Scientist: The binder covers a largely helical face of a DUF86 domain-containing protein from Herbaspirillum, where aromatic and aliphatic side chains lie among charged ones. It is an antibody Fv with a heavy chain (HC) and a light chain (LC).

The target sequence: MLNSHAQDIASRYMLIVTRLAEMAGANLIVGDLVRAATRNCLVAMHAAGAECAEIRRWVGGLIGEHISSSAIPNARAMDTWVNARNHMEFLLFIEEHDELAGRAGFNAQRAKTFH

The starting design: VH: QVQLVQSGAEVKKPGSSVKVSCKASGGDSEEYAIGWVRQAPGQGLEWVGSVFIFFGTANYARKFQGRVTITADKSSNIAYMELTSLRFEDTAVYYCARAPPLFDSRGGTAYPAYVDVWGQGTTVTVSS VL: QSALTQPPSASGSPGQSVTISCTGTYNNDDDIDYVSWYQQHAGKVPKLMIFEARFRASGVPDRFSGSKSGNTASLTVSGLQAEDEADYYCSSVDDEDHHLVFGGGTKLTVL

The two are predicted to dock like this:
Amino acid sequence: MLNSHAQDIASRYMLIVTRLAEMAGANLIVGDLVRAATRNCLVAMHAAGAECAEIRRWVGGLIGEHISSSAIPNARAMDTWVNARNHMEFLLFIEEHDELAGRAGFNAQRAKTFH
Amino acid sequence: QVQLVQSGAEVKKPGSSVKVSCKASGGDSEEYAIGWVRQAPGQGLEWVGSVFIFFGTANYARKFQGRVTITADKSSNIAYMELTSLRFEDTAVYYCARAPPLFDSRGGTAYPAYVDVWGQGTTVTVSS
Amino acid sequence: QSALTQPPSASGSPGQSVTISCTGTYNNDDDIDYVSWYQQHAGKVPKLMIFEARFRASGVPDRFSGSKSGNTASLTVSGLQAEDEADYYCSSVDDEDHHLVFGGGTKLTVL
């Protein structure tokens, strides 16, 4: 079970993405903010002792439940949540699979989420 | 707002090669694949293959394996599809396609999940 | 999954509903969760309508909806309008070869 500090970080992240989705619904461009918020969430949760698998289950579960609900009112808001989920999965995948980052020709240190 | 802009139409002879470019602008997410979908006159959509920008790994539909090479230049945000040993049946519109990933957590692999942005298409005509 | 089957045509009158099916020959029911639908008007580029079986893409009217049951995904167009006349393609992930597969397409005619 995810520790309470990491849970608080995830809850604040969910509020941030909710705000960004509202802004996207109002025709504001939020893509870079979503990516930055997602990265900051994952870094903070990892620093709080959460493992990648725990982060995926907890945050991915929260986003997945939200995406599956009827509560998201428009496609731009939906795109915002989908982008958040996709970026989270990408960052976690890189952290779990450093080998793939090296094969992509990326500086492995720059590609890692948690360095 | 992502846009995909492709190189212009090509007329080629059988046995030759074609290289089509696709420049992505307006969005710089590293997690996306750039794929290629073709459509012969009066026919349906057919997946050719893709490359994941960040990983540089490419996957090709079996039908094209050995004749197609798909690459990406991260610094310029341009992807390329090269199809060799052209045949008359390769006459088609070739679309580049941005595809969000589906990550397989068990296998450490990524698949293109769907196409969210389409290029304008490049007509390749193979005639003698 | 290497083949997706769609009816070659469908039709309806304005205001009616039409459902287009997309049936896979999957050993694995996870692949049906990643069906997407594309609309293509004659001479135009395809456009994403539905992703992950049921979510509408940005700018797609509420009268388009997606669903799944067993190995069949469905696209329903309600309140049919003349501009809905187009070809519709389903697509899904091929986890064996790490690429997309498209159905053969359905020509929707508005009568």
């Amino acid at each position: 079970m995810l520790n309470s500090h990491a849970q608080d970080i995830a809850s604040r992240y969910m509020l941030i993405v909710t705000r960004l989705a509202e802004m996207a619904g109002a025709n504001l461009i939020v893509g870079d903010l979503v990516r930055a918020a997602t990265r900051n969430c994952l870094v903070a949760m990892h620093a709080a002792g959460a493992e990648c698998a725990e982060i995926r289950r907890w945050v991915g579960g929260l986003i997945g439940e939200h995406i599956s609900s009827s509560a998201i009112p428009n496609a731009r808001a939906m795109d915002t949540w989908v982008n958040a989920r996709n970026h989270m999965e990408f960052l976690l995948f890189i952290e779990e699979h450093d080998e793939l980052a090296g094969r992509a020709g990326f500086n492995a240190q720059r590609a890692k989420t948690f360095h | 707002q992502v846009q995909l802009v492709q190189s212009g139409a090509e007329v080629k002879k059988p046995g030759s090669s074609v290289k089509v470019s696709c420049k992505a602008s307006g969005g710089d997410s590293e997690e996306y694949a750039i794929g290629w979908v073709r459509q012969a006159p009066g026919q349906g959509l057919e997946w050719v293959g893709s490359v994941f920008i960040f990983f540089g790994t490419a996957n090709y539909a079996r039908k094209f394996q050995g004749r197609v090479t798909i690459t990406a230049d991260k610094s310029s945000n341009i992807a390329y599809m090269e199809l060799t040993s052209l045949r008359f049946e390769d006459t088609a519109v070739y679309y580049c396609a941005r595809a969000p990933p589906l990550f397989d957590s068990r296998g450490g692999t990524a698949y293109p999940a769907y196409v969210d942005v389409w290029g304008q298409g490049t007509t390749v005509t193979v005639s003698s | 999954q290497s083949a997706l089957t769609q009816p070659p045509s469908a039709s309806g009158s304005p205001g009616q509903s039409v459902t287009i099916s997309c049936t896979g020959t999957y050993n694995n029911d996870d692949d049906i969760d990643y069906v997407s639908w594309y609309q293509q008007h004659a001479g135009k580029v395809p456009k994403l309508m539905i992703f992950e079986a049921r979510f509408r893409a940005s700018g797609v009217p509420d009268r388009f909806s997606g669903s799944k049951s067993g190995n069949t995904a469905s696209l329903t167009v309600s309140g049919l309008q003349a501009e809905d006349e187009a070809d519709y393609y389903c697509s899904s992930v091929d986890d064996e070869d790490h690429h997309l597969v498209f159905g053969g397409g359905t020509k929707l005619t508005v009568l």

Colleague: Every structure and outcome here comes from computation, with nothing measured. Numbering runs sequentially along each chain. Binder residues carry HC or LC, and unprefixed residues are the target's. Each mutant is built on, and compared with, the best design so far.

Scientist: What does HC D104G do?

Colleague: It is predicted to impair binding. The aspartate in CDR-H3 only grazes F93, and glycine makes no lasting contact. The binder shifts, separating HC E30 from F90 and HC F54 from A111. Glycine may loosen the loop, so the aspartate stays.

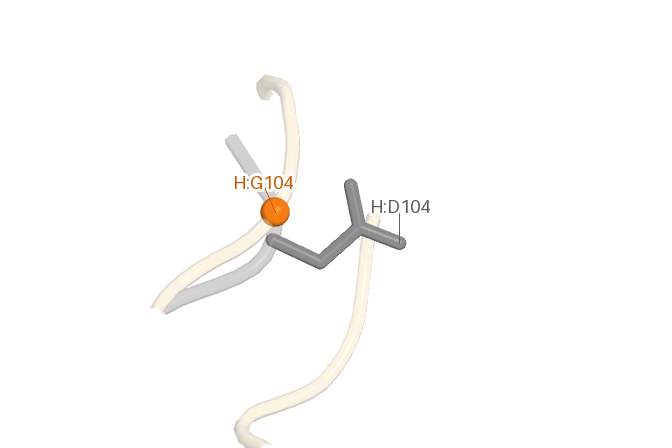
HC D104G, with no target residue near enough to draw; close-ups show the old side chain in gray, the new in orange and target residues in blue. In every panel, a dashed line is a polar contact in that particular model; some don't hold up in repeat predictions, and the text doesn't count them.

Scientist: And LC S58T, in CDR-L2?

Colleague: Predicted affinity hardly moves. Serine skims A75, R76 and D79, whereas threonine, with its extra methyl, rests against R76. HC F54 loses A111 meanwhile, and the change is not kept.

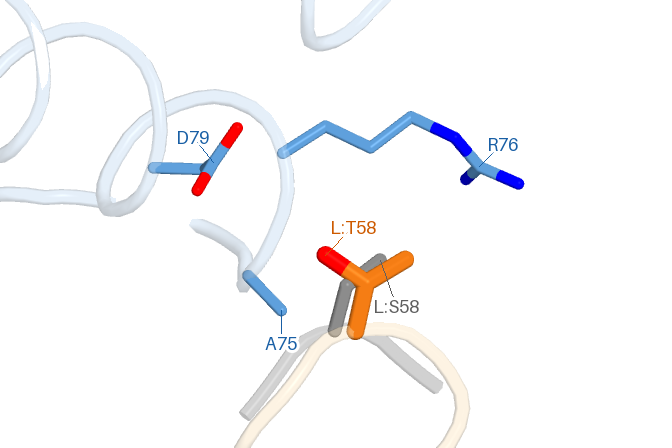
LC S58T beside target A75, R76 and D79.

Scientist: What about LC F51Q?

Colleague: The calculation strongly disfavors it. This framework phenylalanine lies against V82, and with glutamine the binder can no longer be placed reliably. A polar amide is probably a poor cover for valine, so the ring stays.

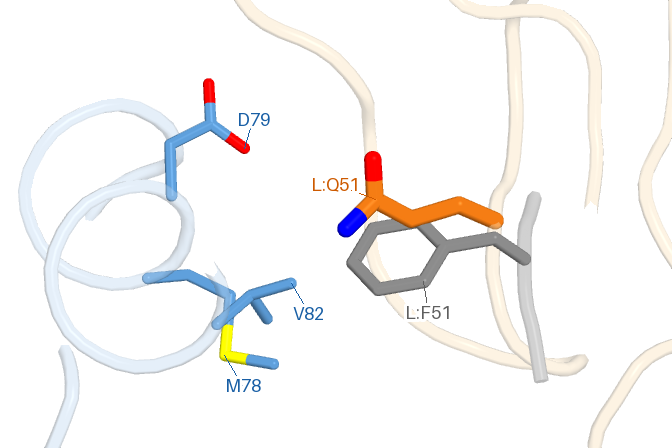
LC F51Q near target M78, D79 and V82.

Scientist: How does HC F103W with LC F51L fare?

Colleague: It scores far below the best design so far. HC F103 in CDR-H3 ordinarily meets E89, F90 and F93, and LC F51 covers V82, but the mutant has no dependable binding position. Tryptophan may be too bulky or leucine too small; the pair cannot tell us which. Both phenylalanines remain.

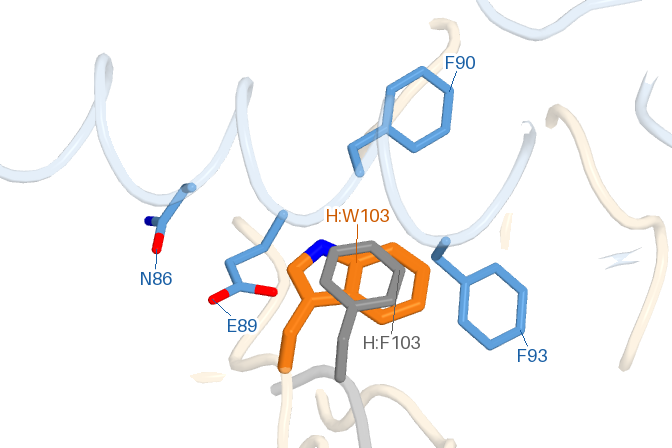
HC F103W with target N86, E89, F90 and F93.

Scientist: What happens with HC S105F?

Colleague: Predicted affinity rises sharply. The CDR-H3 serine has no stable partner, while phenylalanine reaches R56, L92, F93 and E96, and its backbone hydrogen-bonds to H97. The ring probably buries hydrophobic surface left unused before, including the carbon stems of charged residues. Although the binder repositions and HC E30 leaves F90, this becomes the best design so far.

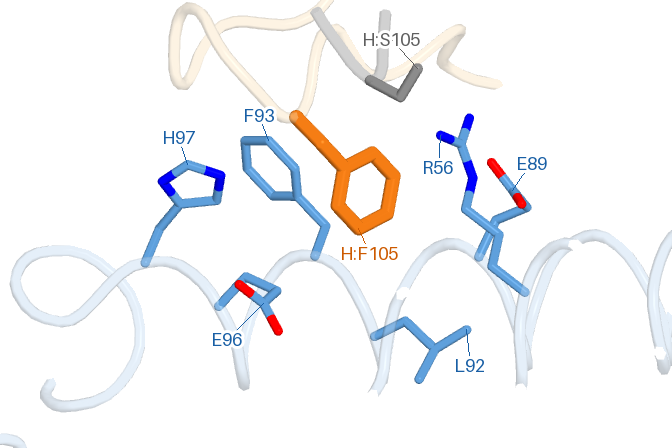
HC S105F among target R56, E89, L92, F93, E96 and H97.

Scientist: And HC S29F together with LC F55L?

Colleague: That mutant outperforms its parent in silico, and both changes carry forward. HC position 29, in CDR-H1, makes no consistent target contact either way. In CDR-L2, the phenylalanine at this stage touches I67, while leucine reaches both I67 and M78. A flexible aliphatic side chain may fit that greasy patch better, though an indirect effect of HC S29F is also possible.

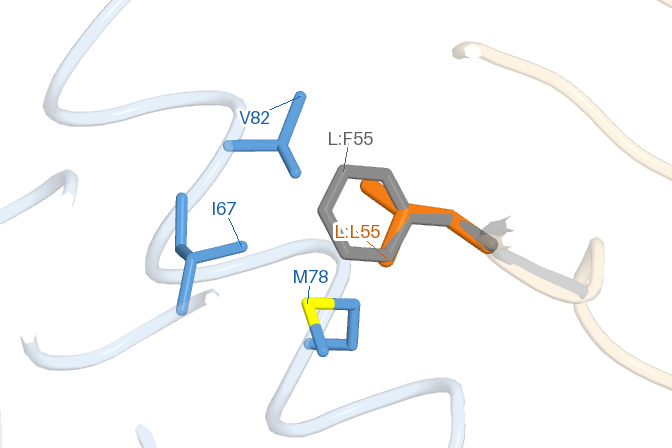
LC F55L near target I67, M78 and V82, with the old binder overlaid on the new pose.

Scientist: What of HC E31N/F105I with LC A57P?

Colleague: The combination is predicted to impair binding severely. The CDR-H1 asparagine keeps glutamate's hydrogen bond to H87 and contact with F90, but no longer nestles against H87. Isoleucine retains R56, F93, E96 and the backbone bond, and leans on H97, yet gives up E89 and L92. In CDR-L2, proline loses alanine's faint touch on A75, and the whole binder moves. Losing the ring's reach is a plausible cause, but no change is isolated and none is kept.

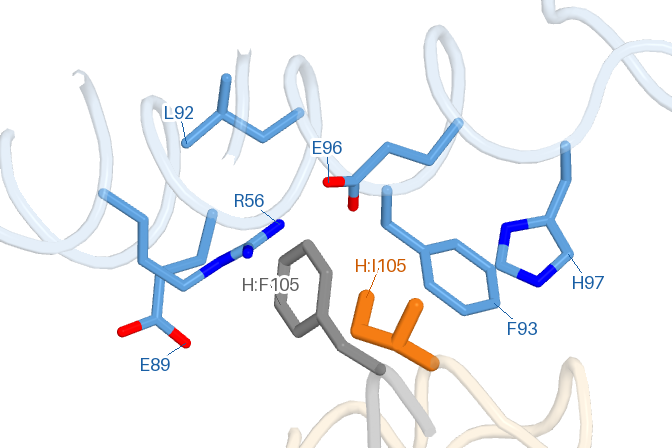
HC F105I with target R56, E89, L92, F93, E96 and H97.

Scientist: How about HC Y32S/G108Y?

Colleague: It underperforms in silico and is dropped. In CDR-H1, serine loses tyrosine's light contact with N83. In CDR-H3, glycine only brushes F93 and H97, whereas tyrosine presses against both and L100, and hydrogen-bonds to the H97 backbone. LC R54 also gains a bond to the I67 backbone. These gains don't explain the result; either original residue might support its loop's shape.

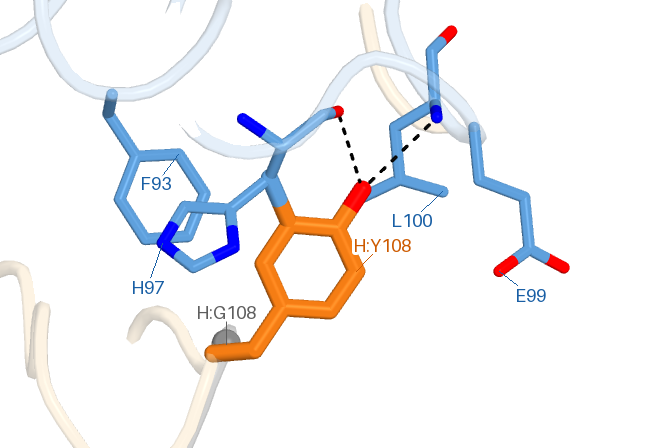
HC G108Y beside target F93, H97, E99 and L100.

Scientist: What comes of HC D28Y/F54Y with LC A57P?

Colleague: This mutant is predicted to improve binding and becomes the best design so far. In CDR-H1, aspartate scarcely reaches R35, while tyrosine lies against G31 and R35 and hydrogen-bonds to the side chain and backbone of D32. In CDR-H2, HC Y54 keeps the old ring's contacts with F90 and I94 and adds hydrogen bonds to D98 and R103. The proline just skirts A75 and D79.

Elsewhere, HC E31 gains a salt bridge to R35, and LC S58 settles against A75 and bonds to D79, while HC E31 eases off H87 and HC F55 leaves L100. Tyrosine seems suited to places where hydrophobic surface borders polar groups, though the credit belongs to the changes jointly.

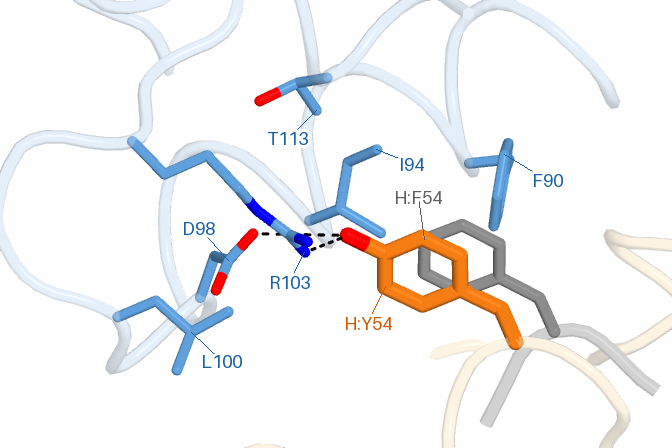
HC F54Y with target F90, I94, D98, L100, R103 and T113.

Scientist: What does HC G108N do?

Colleague: The calculation is essentially indifferent. Where glycine was only just within reach of F93 and H97, asparagine contacts H97 and hydrogen-bonds to it. However, HC F105 loses its backbone bond to that histidine, so the exchange may simply cancel out. Glycine stays.

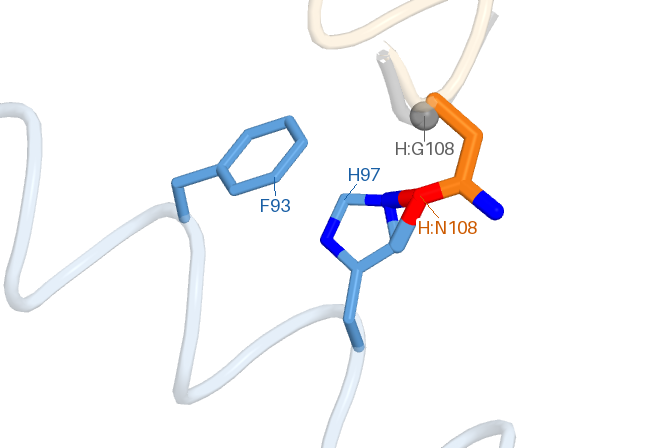
HC G108N next to target F93 and H97.

Scientist: And HC E31D/F55W/F105L?

Colleague: Predicted affinity falls steeply, and the changes are discarded. Beforehand, HC E31 engages R35, H87 and F90, HC F55 in CDR-H2 covers F93 and I94, and HC F105 spans R56, E89, L92 and F93. The mutant yields no trustworthy arrangement, so its contacts are unknown. Aspartate may be too short, tryptophan too large, or leucine a poor substitute for a flat ring.

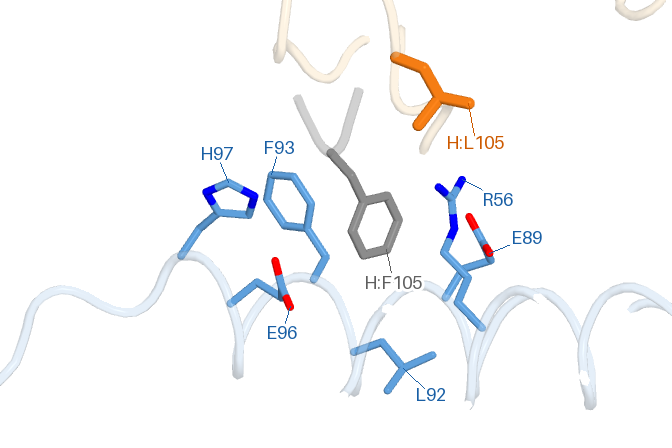
HC F105L near target R56, E89, L92, F93, E96 and H97, with the mutant overlaid on the earlier design's pose.

Scientist: How does HC E31Q with LC S58Q compare?

Colleague: It scores about level and is not adopted. HC Q31 keeps H87 and F90 but, being neutral, loses the R35 salt bridge. LC Q58 holds R76 while giving up A75 and serine's bonds to D79. HC Y28 moves from G31 and D32 toward H87, and LC R54 bonds to S68. The lost polar links appear dispensable, or else are compensated.

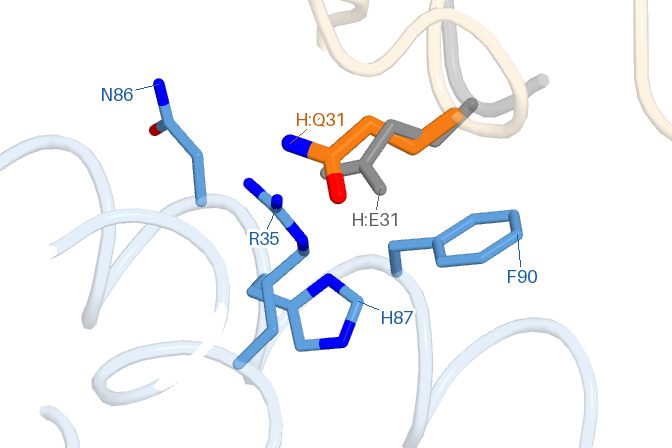
HC E31Q with target R35, N86, H87 and F90.

Scientist: What about HC F55M?

Colleague: Predicted binding is much the same. Methionine keeps the ring's contact with F93 and trades I94 for H97 and D98. HC F52 now meets F90, and LC R54 bonds to the I67 backbone. A flexible hydrophobe apparently serves here too, but phenylalanine is retained.

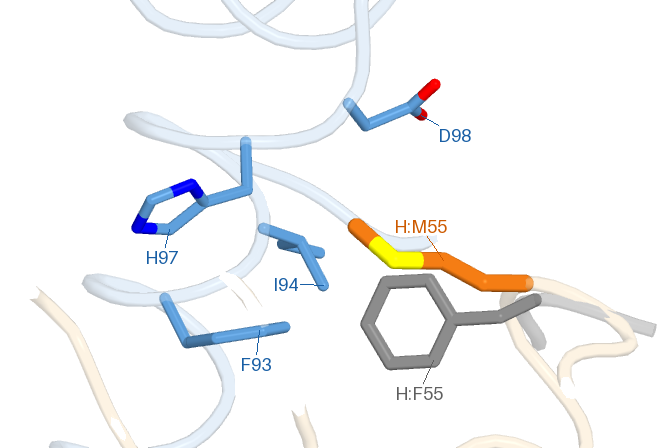
HC F55M beside target F93, I94, H97 and D98.

Scientist: And HC Y28F/F55I with LC L55I?

Colleague: The calculation neither favors nor disfavors it, so it is set aside. Lacking the hydroxyl, HC F28 leaves G31, D32 and R35 for H87, and HC E31 loses its salt bridge. HC I55 keeps F93 without I94, and LC I55 keeps M78 without I67. The contacts don't explain why these losses cost so little, though all the replacements are hydrophobic.

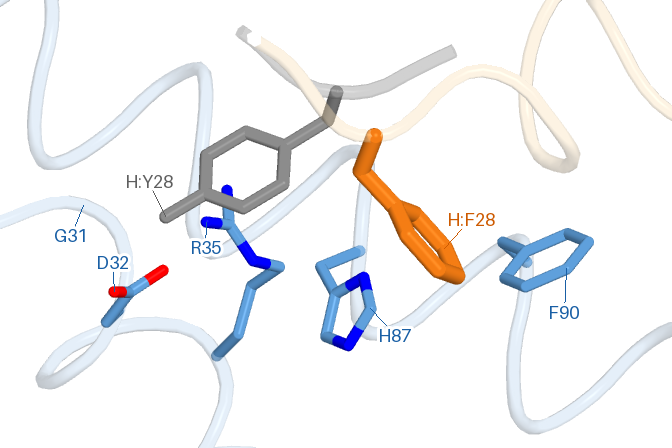
HC Y28F near target G31, D32, R35, H87 and F90.

Scientist: Which design comes out best overall?

Colleague: The one with HC D28Y/S29F/F54Y/S105F and LC F55L/A57P. It scores far above the start, and its interface is modelled with confidence.

Its sequence: VH: QVQLVQSGAEVKKPGSSVKVSCKASGGYFEEYAIGWVRQAPGQGLEWVGSVFIYFGTANYARKFQGRVTITADKSSNIAYMELTSLRFEDTAVYYCARAPPLFDFRGGTAYPAYVDVWGQGTTVTVSS VL: QSALTQPPSASGSPGQSVTISCTGTYNNDDDIDYVSWYQQHAGKVPKLMIFEARLRPSGVPDRFSGSKSGNTASLTVSGLQAEDEADYYCSSVDDEDHHLVFGGGTKLTVL

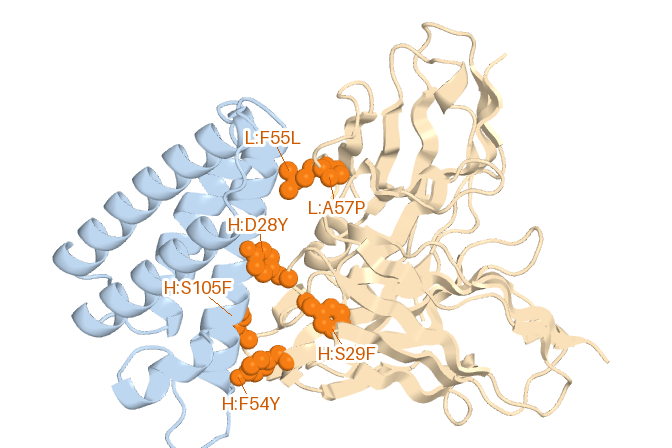
The whole final complex, with the target pale blue, the binder pale orange and side chains that differ from the start as orange spheres.

Scientist: So what does this target want from a binder?

Colleague: The predictions favor hydrophobic cover along the helical face. The clearest cases are phenylalanine at HC 105, against R56, E89, L92 and F93, and at LC 51, over V82. HC F103 sits centrally on F90 and F93. HC 55 and LC 55 accept several hydrophobic side chains, facing F93 and the I67 and M78 patch respectively.

Tyrosines at HC 28 and HC 54 are favored as part of a combination, pairing ring contact with hydrogen bonds. HC E31 reaches R35 and H87, LC E52 pairs with R85, and LC S58 bonds to D79, although the links to D32, R35 and D79 can go with little predicted cost.

The calculations argue against glycine at HC 104 and glutamine at LC 51. They also caution against aliphatic residues at HC 105, shorter side chains at HC 31, tryptophan at HC 55 or HC 103, leucine at LC 51 and the HC Y32S/G108Y pair, though those are disfavored only in combinations.